# Tuning a nanobody against a TorD/DmsD family chaperone

The target is a TorD/DmsD family chaperone from Serinicoccus, possibly a single domain of it: MSVLPGPAGAALADALDDVAAAWTVLSTAFGREPEQAFVDALRSPEQLAAWPYEDPATSGGVRLLVRSGRGHDGRPESLEALRQDHRRLFVGPRPLLAAPWESVHRSRGGLVFDVQTLQVRDFYRRFGLQSPLLNKEPDDHVALEASFVATLALRALDALEVGDADGAEELVTGIRSFTDQHLQQWVPDLLERVEEHAETDYHLGLAGLTRGALGQLHHLGVASTLS

The starting binder is a 124-residue nanobody: QVQLVESGGSLVQPGGSLRLSCAASGRSFGLEAMGWFRQAPGKEREFVAAIRLKRGSTNYADSAKGRFTLSRDNTKNTVYLQMNSLKPDDTAVYYCAAAPFGFYRLLRGNPDYWGQGTQVTVSS

Computed backbone of the complex, before any changes:
């Protein structure tokens, strides 16, 4: 049964487009060393005006990203400064200022590759996904968790396009469950560490975008009954 | 800032063919979709066709199905609209449209970027 182009299906498709787009960008931003073309786009006021979310955390993040690109007194934050901050926060050497693995924030010993890593891998497998990845990255890296959400959103859009309402609902439920059981349980702590330790407006802005995007995942697929 | 430049609009006889192209330039996170709309004199702008750039899937208005084919060349950030079996009712200004986000918003006429348009005239 097709839910497109009915009003409820159109609203869900719009929300899924937003999730796929935002979480793809966030996956790249956390998972890769800053690269000039990506950084230029993420700091562009024109591109950020098209960002799908407008909550207060997102709005604050947008202002910081724009400021990173314009600079105080006209001196933009340099690519090398962004790369140095990225390495300080997420790459090493240890201890990391904002360790990008779920298990570090949730395990008793603060260990990389602990029970949360296996739980996340099991979650990916339920949807027929495997993250062979990204050379030696444990499955619970924030960039991989973000990529999983974006992937499920894209598959939900595919399901809607062929009239597979049950498949789309299963994928939306998967996104919400993964958010509740994993992303929400540690990403706020990760972002707090970024906000505390980042030396660039770029990474402070990234934290704001991520807070907003995370909040929006809780609304995915929920029909409004309050209006 | 993404700029869209259309080309290929021309005068053609009924039953003829035309190929429109639209090149995207400028920086973006990535464009999810590009497409074509058209506006005939005295009428509202209407959807013609759209393509998801990464996945290649297409969507066509009923008036275009079977006659128009949308394709992409991601190495040039360009989409092409091949229009066959043209009818006088196809006479319009054809606008390229693009969306870095919201493929379905593009389908509904709310893209983030528009081109300047290219005139297609099918004379009887």
């Amino acid at each position: 049964m097709s839910v497109l182009p009915g009003p409820a299906g159109a609203a869900l498709a719009d929300a899924l487009d937003d999730v796929a787009a935002a979480w793809t960008v966030l996956s790249t931003a956390f998972g890769r060393e800053p690269e000039q073309a990506f950084v230029d786009a993420l700091r562009s006021p024109e591109q950020l005006a098209a960002w799908p979310y407008e909550d207060p955390a997102t709005s604050g993040g947008v202002r910081l990203l724009v400021r990173s690109g314009r600079g105080h007194d006209g001196r933009p934050e340099s690519l090398e400064a962004l790369r140095q901050d990225h390495r300080r926060l997420f790459v090493g050497p240890r201890p990391l200022l904002a360790a990008p693995w779920e298990s570090v924030h949730r395990s008793r010993g603060g260990l990389v590759f602990d029970v949360q890593t296996l739980q996340v891998r099991d979650f990916y497998r339920r949807f027929g996904l495997q993250s062979p990845l990204l050379n030696k990255e444990p499955d619970d890296h924030v960039a991989l968790e973000a990529s999983f959400v974006a992937t499920l959103a894209l598959r939900a859009l595919d399901a809607l396009e062929v009239g597979d309402a049950d498949g789309a609902e299963e994928l939306v439920t998967g996104i919400r469950s993964f958010t509740d059981q994993h992303l929400q349980q540690w990403v706020p702590d990760l972002l707090e560490r970024v906000e505390e330790h980042a030396e660039t407006d770029y990474h402070l802005g990234l934290a704001g975008l991520t807070r907003g995007a995370l909040g929006q995942l809780h609304h995915l697929g929920v029909a409004s009954t309050l209006s | 800032q993404v700029q869209l430049v259309e080309s290929g609009g021309s005068l053609v006889q009924p039953g003829g063919s035309l190929r429109l192209s639209c090149a995207a330039s400028g920086r973006s996170f990535g464009l999810e979709a590009m497409g074509w709309f058209r506006q005939a004199p005295g009428k509202e702008r209407e959807f013609v066709a759209a393509i998801r750039l990464k996945r290649g899937s297409t969507n066509y208005a009923d008036s275009a199905k079977g006659r128009f084919t949308l394709s992409r060349d991601n190495t040039k950030n360009t989409v092409y609209l091949q229009m066959n079996s043209l009818k006088p009712d196809d006479t319009a200004v054809y606008y390229c449209a693009a969306a870095p986000f919201g493929f379905y918003r593009l389908l509904r006429g709310n893209p983030d970027y528009w081109g300047q348009g290219t005139q297609v005239t099918v004379s009887s």

The site is mostly helical. It includes the target's acidic D14, D17, D158 and E161, its nonpolar V25, F38, A41, L42 and L154, and the loop residues W51 and P52.

Every structure and outcome here is a model's prediction, not a measurement. Numbering runs sequentially along each chain, not by an antibody scheme. Each round mutates the current lead, initially the starting nanobody.

## Round 1

Are P100G, Y104F and R105N, all in CDR3, favourable for binding? No, they are predicted to be unfavourable. They loosen the backbone, remove a hydroxyl and drop a positive charge. Neither the start nor the variant docks convincingly, so contacts cannot explain the result.

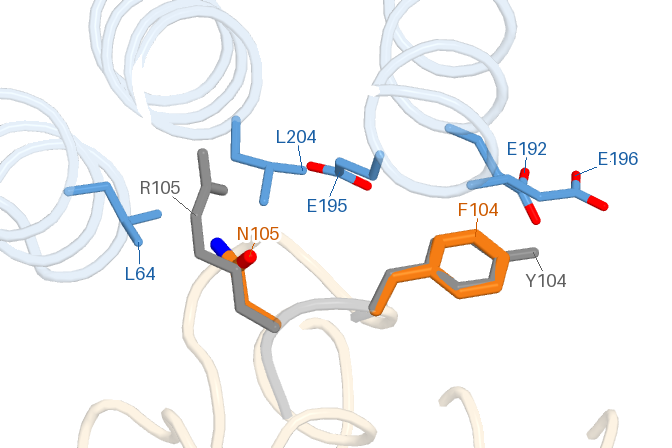
Y104F and R105N near target E192, E195 and E196, with the old binder laid onto the new pose (old side chains gray, new orange, target blue). Here and below, any dashes link polar atoms that lie close in one sampled model; only those that persist from model to model count as bonds in the text.

## Round 2

Do R55T in CDR2 and F103I in CDR3 raise binding? They don't; predicted binding falls. Both swap large side chains for smaller, branched ones, and the placement stays uncertain.

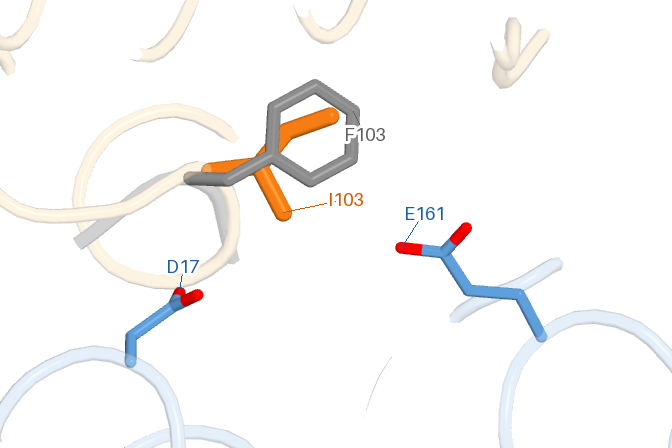
F103I with target D17 and E161.

## Round 3

Do R27S in CDR1 and F101L in CDR3 set the current lead back? Yes, the model says they do. The binder gives up a charge and an aromatic ring without finding a reliable pose.

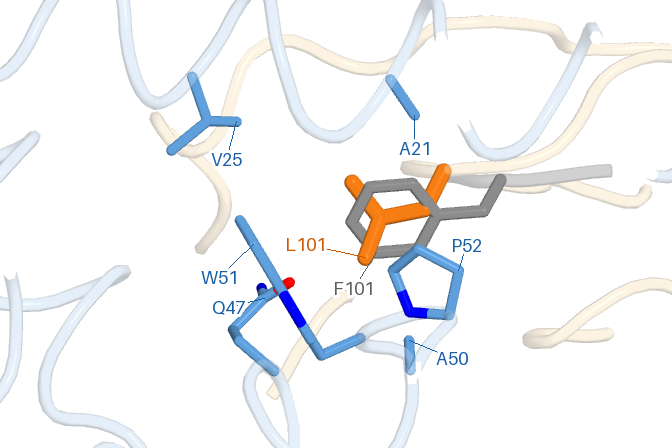
F101L with target V25, A50, W51 and P52.

## Round 4

Do R27G and F103L strengthen binding? No, it is expected to weaken. This pair also removes an arginine and a ring, and again there is no dependable interface to inspect.

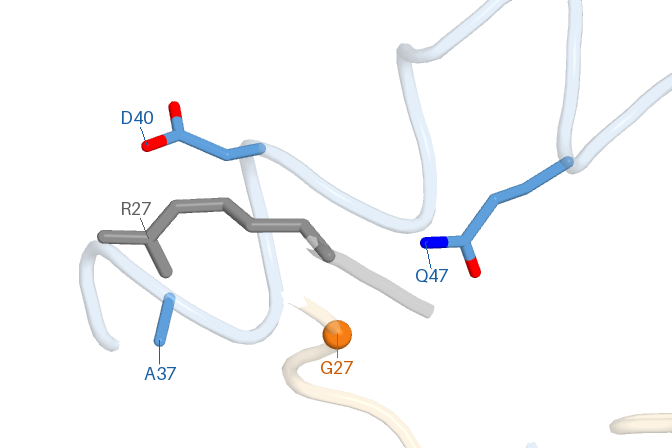
R27G with target A37, D40 and Q47.

## Round 5

Is E32L in CDR1, paired with F103W, a favourable change? No, the prediction is unfavourable. Removing an acid and enlarging a ring leaves the docking unresolved, and the start remains the current lead.

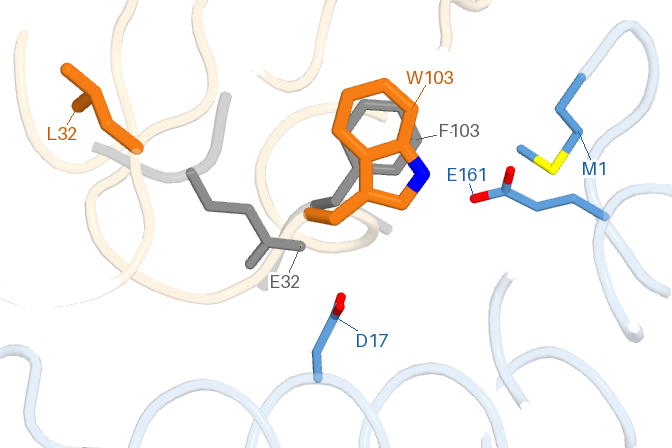
F103W and E32L with target M1, D17 and E161.

## Round 6

Do G30L in CDR1 and R52Y in CDR2 raise binding? They do in the model, and the pair becomes the current lead.

A well-defined pose appears. The binder's L30 nestles against target F38, A41 and Q47, and its backbone hydrogen-bonds to Q47. Its Y52 rests on target L154. Leucine offers nonpolar surface that glycine lacks, and a tyrosine ring suits a leucine neighbour. Either or both could be anchoring the binder.

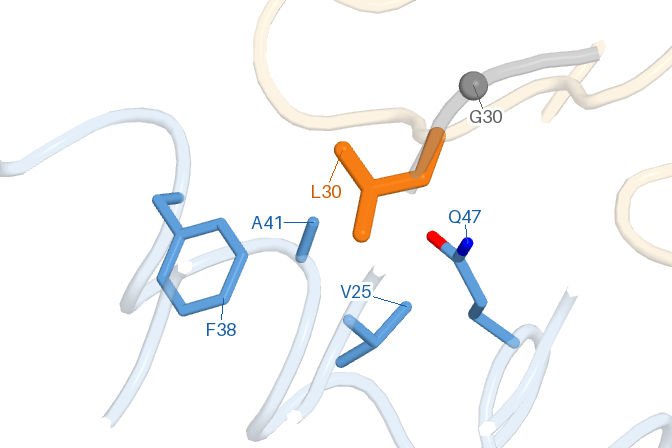
G30L with target V25, F38, A41 and Q47.

## Round 7

Do E32Q and Y104R undermine the current lead? No, they are predicted to build on it, and both carry forward.

The binder's E32 sat close to target D17, negative beside negative. Neutral Q32 instead touches target A21 and hydrogen-bonds to its backbone. R104 gives up the tyrosine's contacts with target L4 and L157 but forms a salt bridge with D14, keeping the backbone hydrogen bond to D17.

Better charge matching is a plausible explanation, although removing the same acid in round 5, alongside F103W and before any firm pose, brought no gain.

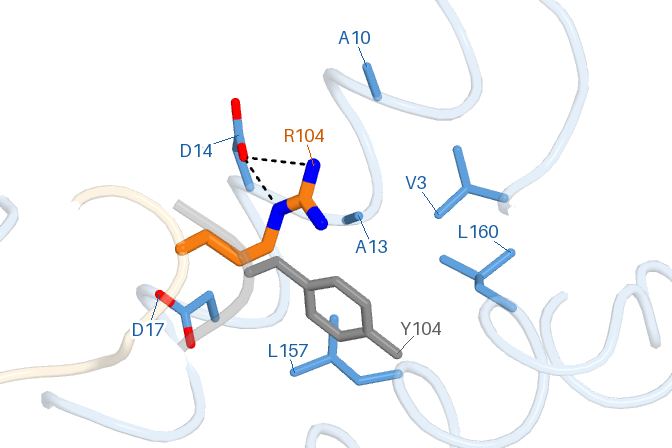
Y104R with target A13, D14, D17 and L157.

## Round 8

Do R55K and the CDR3 mutation R108W strengthen binding? No, predicted binding gets far weaker, and the pose becomes unreliable.

In the current lead, R55 lies on target L154 and pairs with D158, while R108 pairs with target D14. Lysine keeps its charge but tryptophan cannot form a salt bridge, so R108W is the likelier culprit, though it is not tested alone.

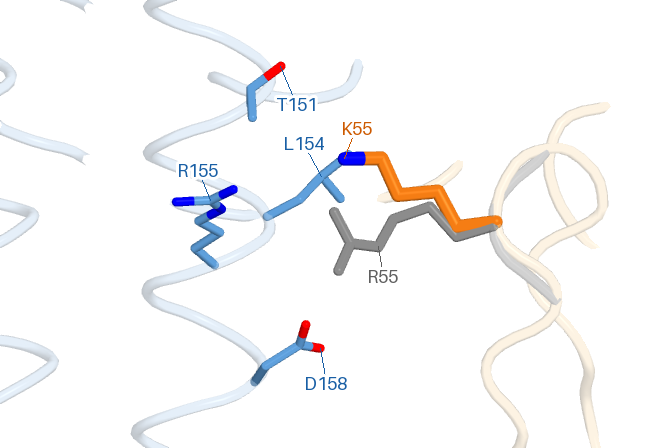
R55K with target L154 and D158, the variant laid onto the earlier design's pose.

## Round 9

Are F101L and F103L favourable together? No, they are computed to be strongly unfavourable, with no trustworthy docking.

The binder's F101 covers target V25, A50 and W51, whereas F103 contributes a backbone hydrogen bond to D17. Leucine could keep that bond but may be a poor stand-in for the broad ring at 101.

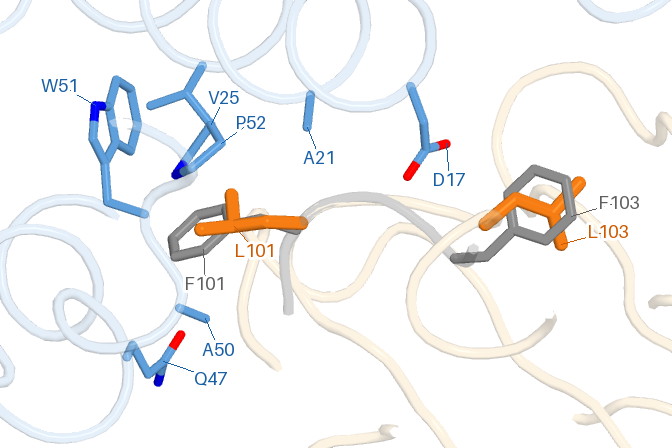
F101L and F103L with target D17, V25, A50 and W51.

## Round 10

Do F29N in CDR1 and G102H in CDR3 raise binding? They don't; modelled binding drops sharply and the pose dissolves.

The binder's F29 only grazes target A41 and Q47, and G102 just brushes D17 and A21. Such light contacts explain little. The ring may support CDR1's shape, and the glycine may permit a tight turn.

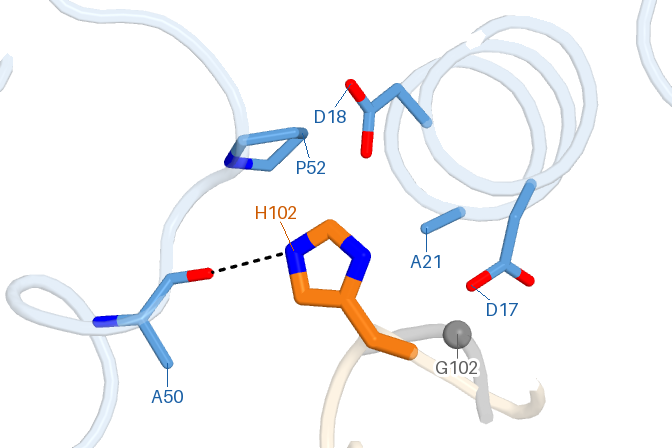
G102H with target D17, D18 and A21.

## Round 11

Do N59R in CDR2 and Y113N in CDR3 undermine the current lead? Yes, severely, according to the model, which can no longer place the binder with confidence.

N59 touched target M1, and Y113 leaned on target E46. Crowding from arginine or loss of the ring might matter, but these contacts don't settle it.

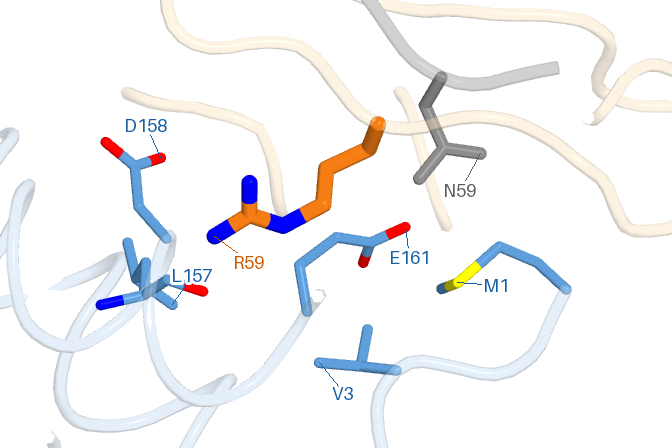
N59R with target M1, D158 and E161.

## Round 12

Do L106I and R108K in CDR3 strengthen binding? Yes, it is predicted to strengthen, giving a new current lead.

Position 106 has no lasting target contact before or after. K108 preserves the salt bridge to target D14, while the binder's Y113 loses contact with E46. Nothing here explains the gain, but it fits the idea that 108 needs a positive charge more than arginine specifically.

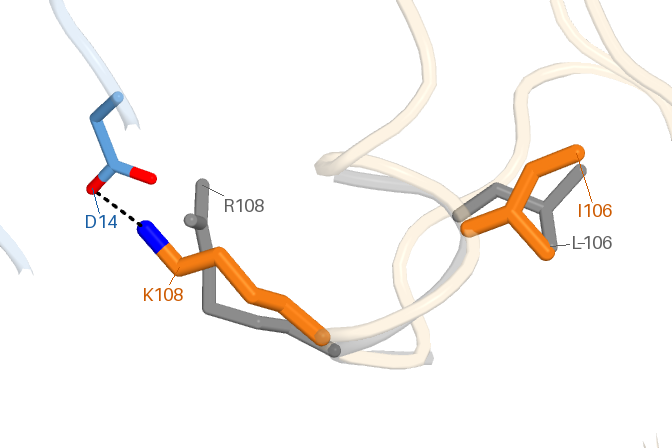
R108K and L106I with target D14.

## Round 13

Are F29L and P100F favourable changes? No, the prediction is much worse, and the docking turns uncertain.

The binder's F29 was lightly touching target A41 and Q47, and P100 sat against A50. A ring at 100 may be too bulky, or losing the ring at 29 may unsettle CDR1.

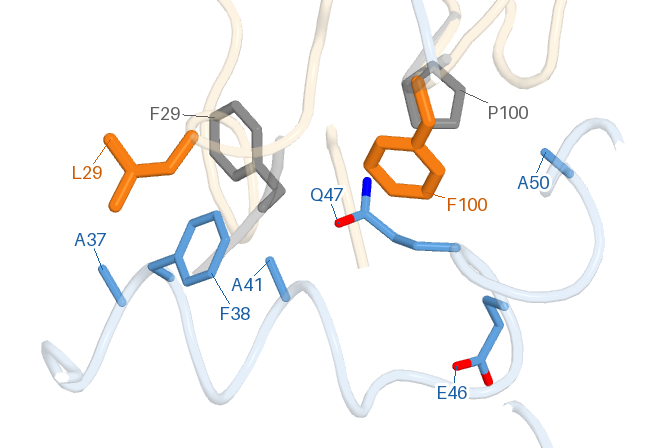
P100F and F29L with target A41, Q47 and A50, the variant laid onto the earlier design's pose.

## Round 14

Do R55T, P100L and F103I raise binding? They do, by a large predicted margin, and all three join the current lead.

T55 surrenders the salt bridge to target D158 and only skims L154. L100 contacts target Q47 where proline met A50, and I103 keeps the backbone bond to D17. CDR1 shifts too: R27 gains target A41, S44 and a backbone hydrogen bond to Q47, while L30 loses its own bond to Q47 and S28 leaves A37 and D40.

R55T and F103I fared worse in round 2, so their effect seems to depend on P100L or the intervening mutations. The gain may come from reseating the loops.

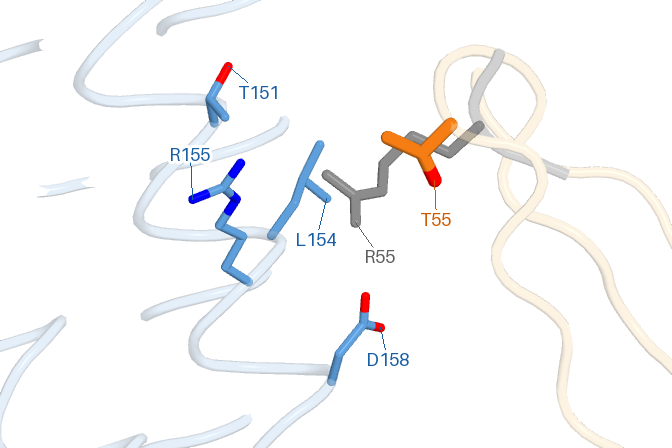
R55T with target L154 and D158.

## Round 15

Do Y52F, G102R and the CDR3 mutation D112V undermine the current lead? Yes, predicted binding suffers badly.

Unlike the glycine, R102 reaches target D18 for a salt bridge and hydrogen-bonds to the backbone of target P52. But F52 leaves target L154 and merely brushes D158, and V112 loses a faint contact with A50. Despite new contacts from the binder's Q1 and K54, its R27, F101 and R104 lose packing against target Q47, V25 and D14, respectively. The new contacts may come at the cost of better ones.

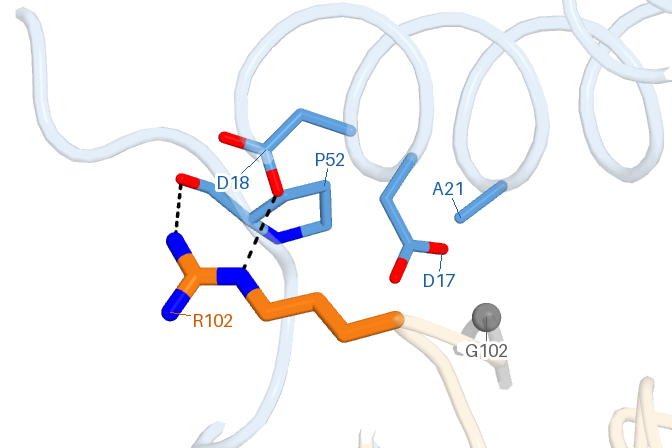
G102R with target D17, D18 and P52.

## Round 16

Do F29I and R104P strengthen binding? No, it is expected to be far weaker, with no credible pose.

By now the binder's F29 rests on target A37 and F38, and isoleucine may cover them less well. Proline at 104 has neither the charge to pair with target D14 nor a backbone NH to donate to D17.

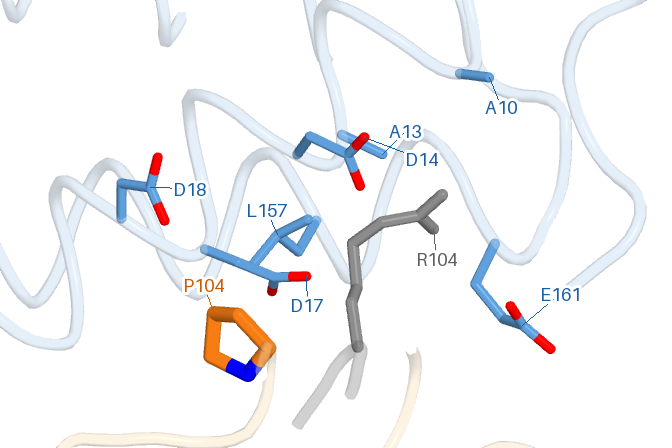
R104P with target A13, D14 and D17.

## What this target wants

The best design comes from round 14 and carries G30L, E32Q, R52Y, R55T, P100L, F103I, Y104R, L106I and R108K. It is predicted to bind far better than the start, through a confidently modelled interface: QVQLVESGGSLVQPGGSLRLSCAASGRSFLLQAMGWFRQAPGKEREFVAAIYLKTGSTNYADSAKGRFTLSRDNTKNTVYLQMNSLKPDDTAVYYCAAALFGIRRILKGNPDYWGQGTQVTVSS

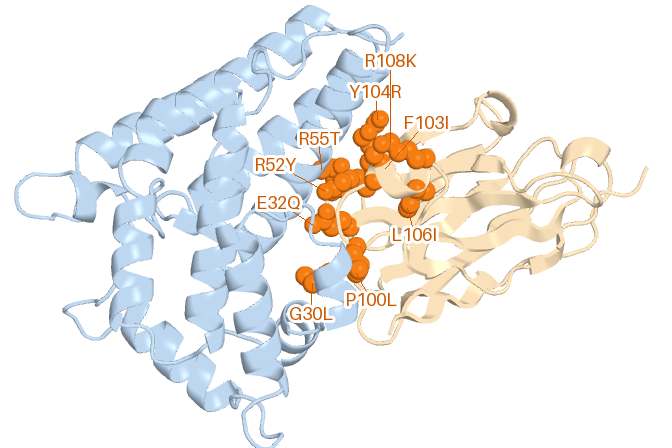
The final complex, with the target pale blue, the binder pale orange and side chains that differ from the start as orange spheres.

The predictions favour nonpolar side chains over the target's nonpolar surface: binder F29 on A37 and F38, L30 on V25, F38, A41 and L42, F101 on V25, A50, W51 and P52, and Y52 on L154.

At the target's D14 they favour positive charge, from binder R104 and K108. Near D17 they favour neutral Q32 and backbone hydrogen bonds from positions 103 and 104. Around the edges, binder R27, L100 and Y113 meet target Q47, while S57 and N59 hydrogen-bond to D158 and E161.

The predictions argue against an acid at binder position 32, proline at 104, tryptophan at 108, replacing G102 and losing the rings at 29 or 101. Each warning rests on combined mutations, so none is isolated. Salt bridges alone are a poor guide: the variant in round 14 gives one up and improves greatly in the model, while the one in round 15 adds one and falls far behind.